Interviewer: The target is a phage portal protein from Clostridium.

Target sequence: MEFWFKDERTDGNELNKNQIFQLPVNPPTFEVQVGANNETFETEGLGEINIIGEKKLATITFSSFFPAQNYNFCVCTPRDDPYDYVWILDTFMHWRKPIRFIVTGTNINSLYSIENFTYKENAMSRDIEFTLSLKEYKKLS

Starting minibinder: DLYGEPPTLEEALEIIRWFARKFREYIRAYLRRAAGGGAAARRRARRRIRNRARLFRSFLRSFLSN

Designer: All structures and mutation effects here are computed predictions, not measurements.

Interviewer: What do Y26K and F59Y do?

Designer: Binder Y26 hydrogen-bonds to target D81, and F59 rests against the target's Q19, W87, I88, T91 and F92. The variant is a far poorer predicted binder. It has no reliable placement, and neither mutation can be singled out.

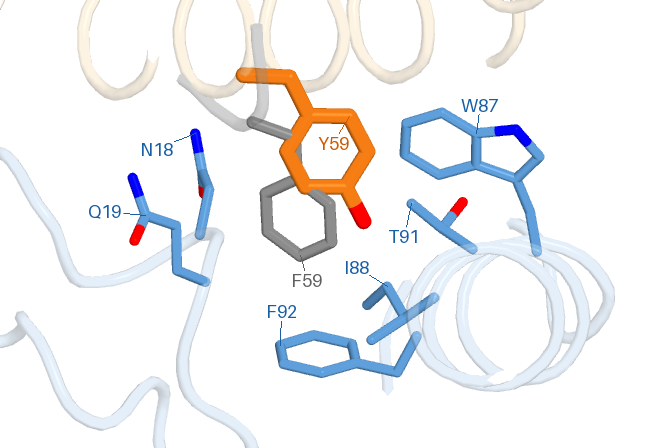
F59Y overlaid on the earlier pose near target W87 and F92, with the old side chain gray, the new orange and target residues blue. Here and below, any dashes link polar atoms that lie close in one sampled model; the text goes by what most predictions agree on, which may be fewer bonds.

Interviewer: And Y26R, L55D and R61K?

Designer: Besides Y26's bond, this changes L55, which lies against target N18, R79, D84, W87 and I88; R61 has no lasting contact. The set is computed to be strongly unfavorable, with no dependable pose. Aspartate may be ill-suited beside greasy W87 and acidic D84.

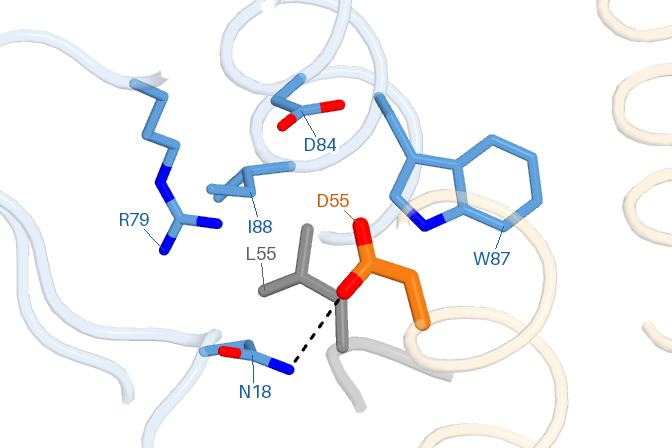
L55D near target D84, W87 and I88.

Interviewer: What about R52F, R54S and F59T?

Designer: R52 salt-bridges target D84, bonds to Y83's backbone and leans on W87; R54 grazes N18, and F59 fills its broad patch. Predicted binding is essentially unchanged. F52 and T59 keep only W87, but new contacts from binder N51 and F63 may compensate.

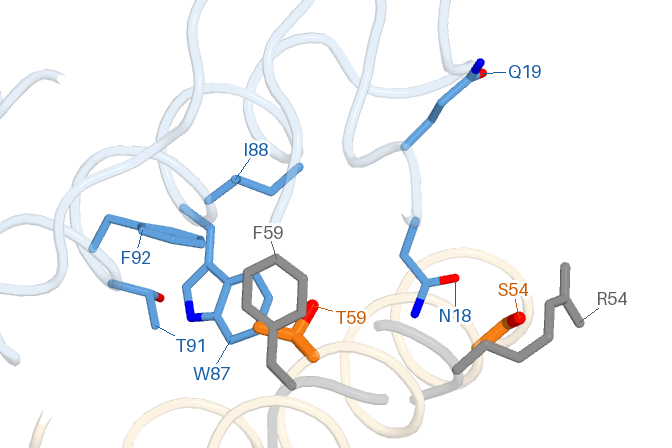
F59T and R54S near target N18, W87 and F92.

Interviewer: Next, F19Y with R52M?

Designer: F19 sits on target W87 and T91, while R52 pairs with D84. This makes a much poorer predicted binder, lacking a trustworthy pose. Since the previous round tolerates losing R52, I suspect the added hydroxyl at 19.

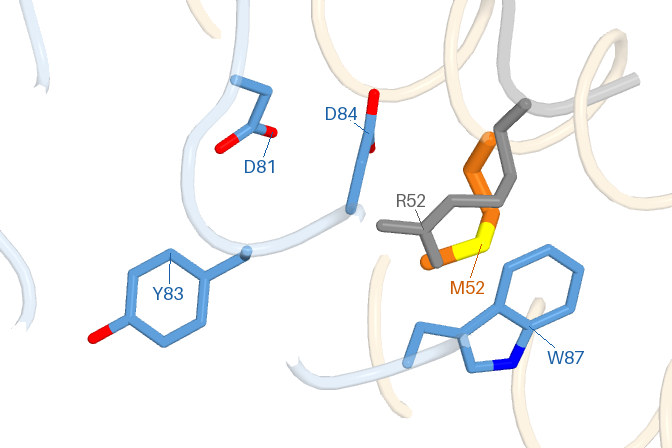
R52M near target D84 and W87.

Interviewer: How about Y26D, R47V and S62V?

Designer: Y26 bonds to target D81, R47 salt-bridges D80, and S62 hydrogen-bonds to D7 and K97. The computed effect is very unfavorable, and the placement uncertain. Plausibly, valines cannot replace those polar links and aspartate repels D81.

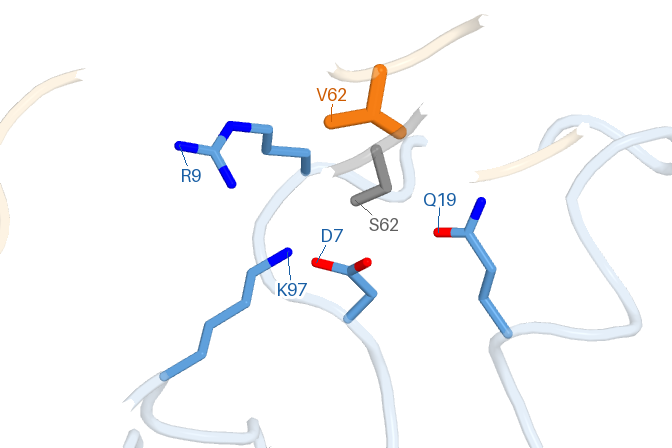
S62V overlaid on the earlier pose near target D7 and K97.

Interviewer: What happens with L2Q, R48N and F59S?

Designer: L2 touches target W95, R48 grips D80 and contacts D81, and F59 covers the patch around I88. Together they are computed to be unfavorable. Q2 and N48 merely brush the target and S59 keeps only W87, so the losses may add up.

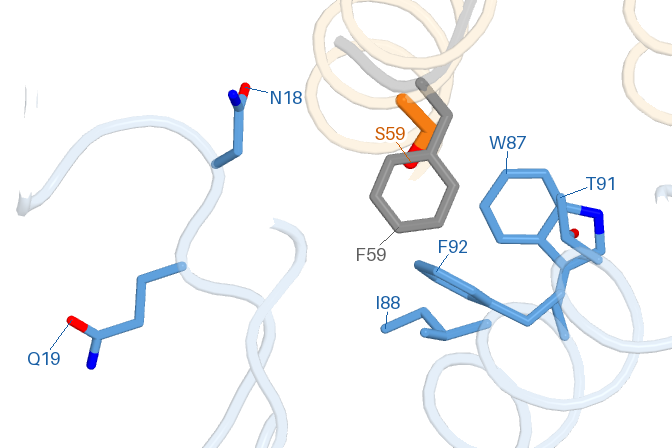
F59S near target W87, I88 and F92.

Interviewer: And D1M with N66Q?

Designer: D1 has no stable partner; N66 rests on target R9. This is a better predicted binder and replaces the start as the incumbent. M1 skims target W95 and R96, Q66 skims T10 and K97, and binder Y3 gains a bond to E8's backbone. Such light contacts leave the cause unclear.

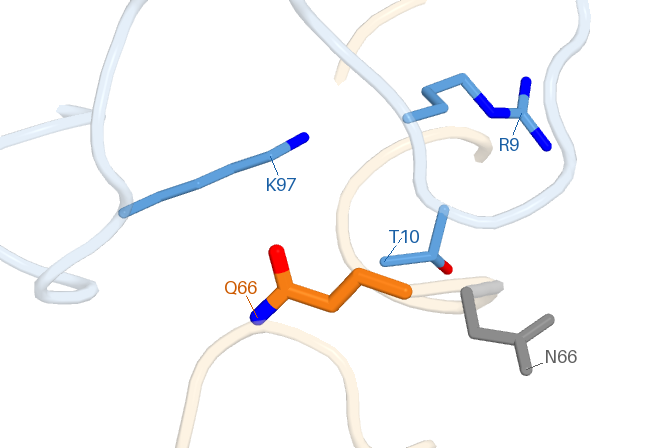
N66Q near target R9, T10 and K97.

Interviewer: What does W18Y do?

Designer: W18 lies against target T91, H94 and W95, hydrogen-bonding to H94. The mutation is computed to be favorable and is carried forward. The pose shifts: Y18 contacts H94 and bonds to D90, while binder E11 salt-bridges target R96. The benefit may come from that repositioning.

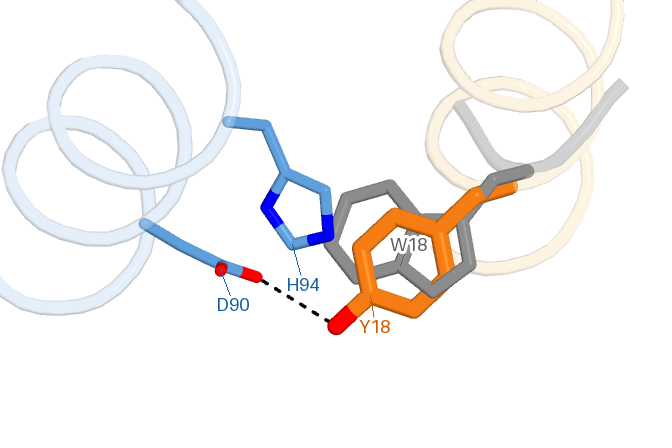
W18Y near target D90 and H94, with the old binder overlaid on the new pose.

Interviewer: Then Y30Q, F56S and F59L?

Designer: In the incumbent, Y30 bonds to target D81, F56 touches W87, and F59 now meets T91 and W95. A better predicted binder results, and all three are kept. The pose moves again: L59 settles on W87 and I88, S56 still touches W87, and Q30 grazes D81. The new D90 and R96 links disappear. Smaller side chains may seat the helices better, though no single mutation earns the credit.

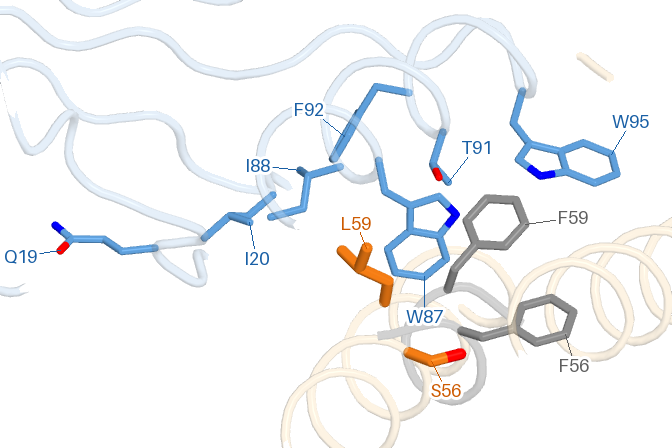
F59L and F56S near target W87 and I88.

Interviewer: What about M1N, Y3F and S62E?

Designer: M1 now rests on target W95. Y3 bonds to E8's backbone and contacts T10, K97, P98 and Y137; S62 bonds to D7 and K97. The computed effect is neutral, so the incumbent stays. N1 and F3 largely disengage, while E62 approaches acidic D7 but salt-bridges R9, perhaps offsetting the losses.

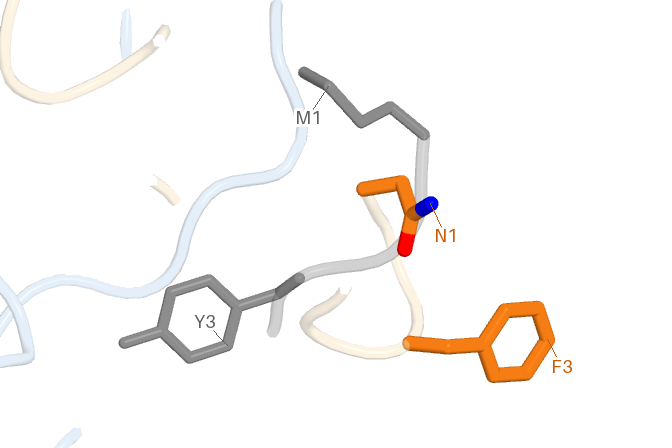
Y3F and M1N, with the old binder overlaid on the new pose and no target residue close enough to draw.

Interviewer: And E14F?

Designer: E14 only grazes target W95. Predicted binding hardly moves. Phenylalanine also just grazes it, probably sitting too far out to bury its ring.

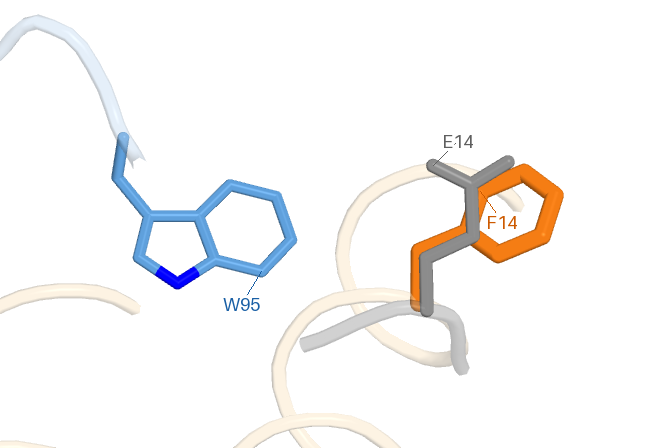
E14F near target W95.

Interviewer: How does K22A fare?

Designer: K22 leans on target W87. The variant is about level with the incumbent in predicted binding. Alanine still touches W87, suggesting the lysine's charge contributes little.

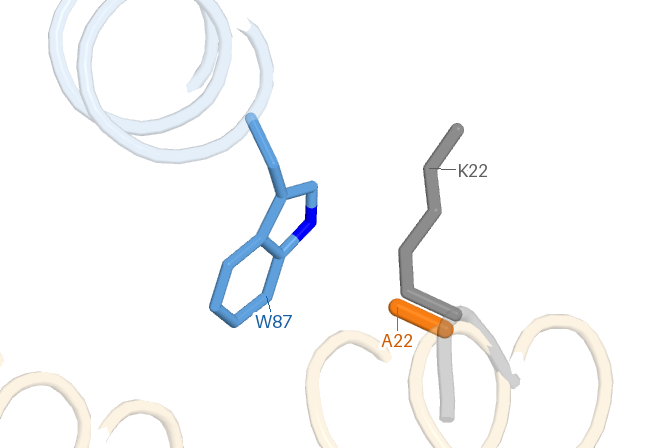
K22A near target W87.

Interviewer: What about R48E with R52F?

Designer: These arginines salt-bridge target D80 and D84, respectively. The pair is computed to be unfavorable. Both bridges vanish, F52 keeps only W87, and E48 sits near acidic D81. Repulsion is a likely contributor, since an earlier combination tolerates R52F.

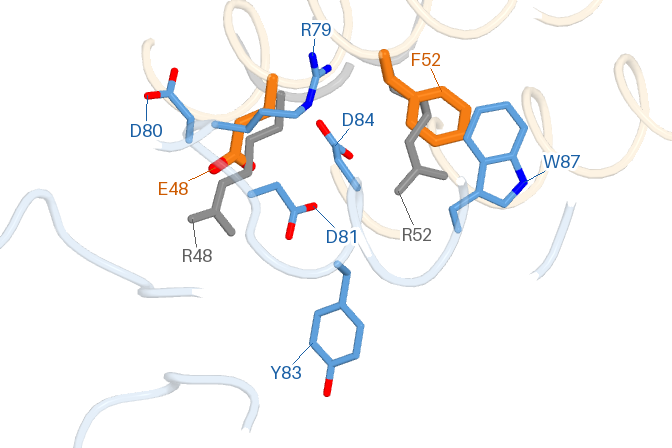
R48E and R52F near target D80, D81 and D84.

Interviewer: And R48N with S65Y?

Designer: R48 holds target D80, while S65 brushes R9. This is neither a better nor a poorer predicted binder. N48 scarcely reaches D80 and D81, but binder N51 bonds to D80 and Y65 makes a backbone hydrogen bond with R9, possibly compensating.

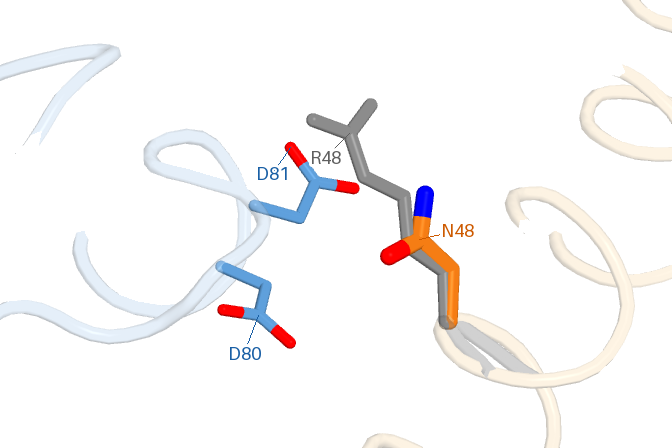
R48N near target D80 and D81.

Interviewer: What do Y18W and Q66N do?

Designer: Y18 lies on target H94 and W95; Q66 skims T10 and K97. Restoring the original residues is computed to make little difference. W18 regains T91 and its H94 bond, and N66 skims the same partners. Tyrosine's earlier advantage apparently depends on the surrounding sequence.

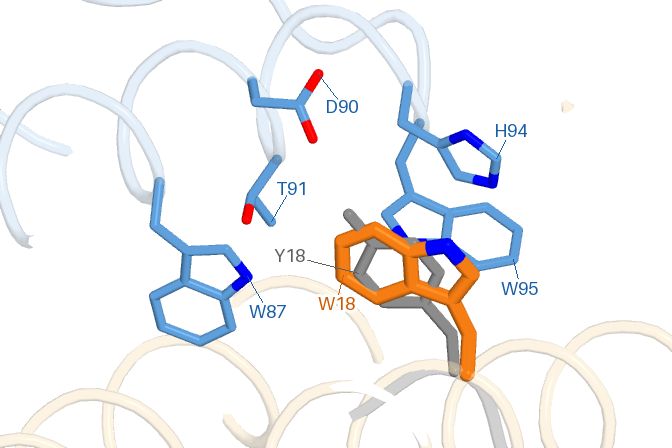
Y18W near target T91, H94 and W95.

Interviewer: How about Y3F with I15L?

Designer: Y3 bonds to target E8's backbone and lies by K97 and P98; I15 touches W95. Predicted binding stays about the same. F3 loses the bond but contacts E8, K97, P98, L111 and K139, and L15 retains W95, so both swaps seem conservative.

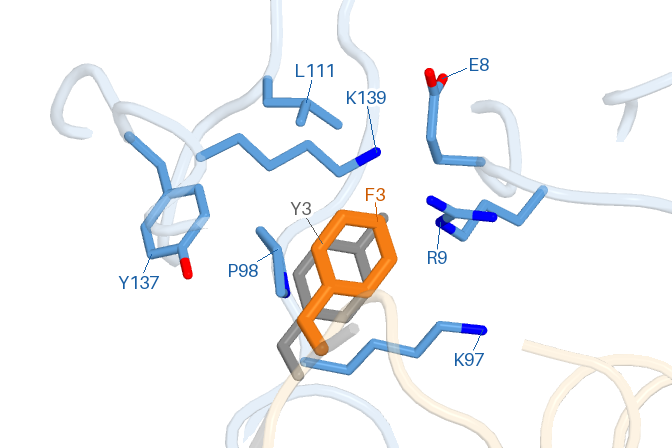
Y3F near target K97, P98 and L111.

Interviewer: Which design comes out best?

Designer: The incumbent carrying D1M, W18Y, Y30Q, F56S, F59L and N66Q. It is a far better predicted binder than the start, with a confidently modelled interface.

Its sequence: MLYGEPPTLEEALEIIRYFARKFREYIRAQLRRAAGGGAAARRRARRRIRNRARLSRSLLRSFLSQ

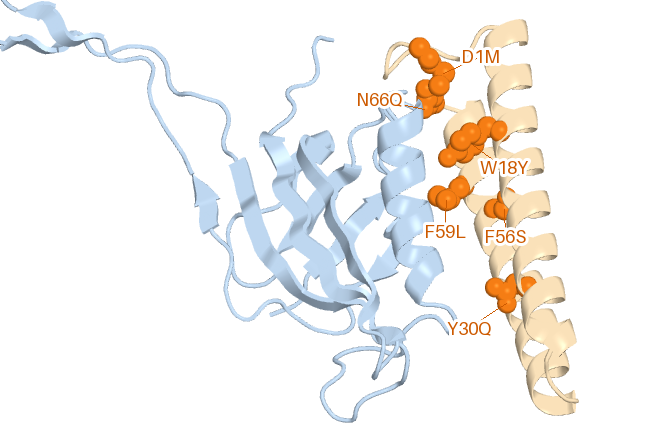
The final complex, target pale blue and binder pale orange, with side chains differing from the start as orange spheres.

Interviewer: So what does this target want?

Designer: The predictions favor nonpolar cover for the target helix bearing W87, I88, T91 and W95, supplied by binder I15, F19, L55, L59 and F63, with either tyrosine or tryptophan at 18. More bulk is not automatically helpful at 56 or 59.

They also favor arginines at binder 47, 48 and 52 facing target D80 and D84, although losing either R48 or R52 can be tolerated. Y26 supplies a hydrogen bond to target D81, and every variant replacing it fares much worse, albeit alongside other mutations. At the other end, the best design places an aromatic at 3 by target P98 and a polar residue at 62 by D7 and K97.

The predictions argue against acids at binder 26, 48 or 55, near the target's aspartates, and against tyrosine at 19 or 59, though that evidence comes only from combined mutations.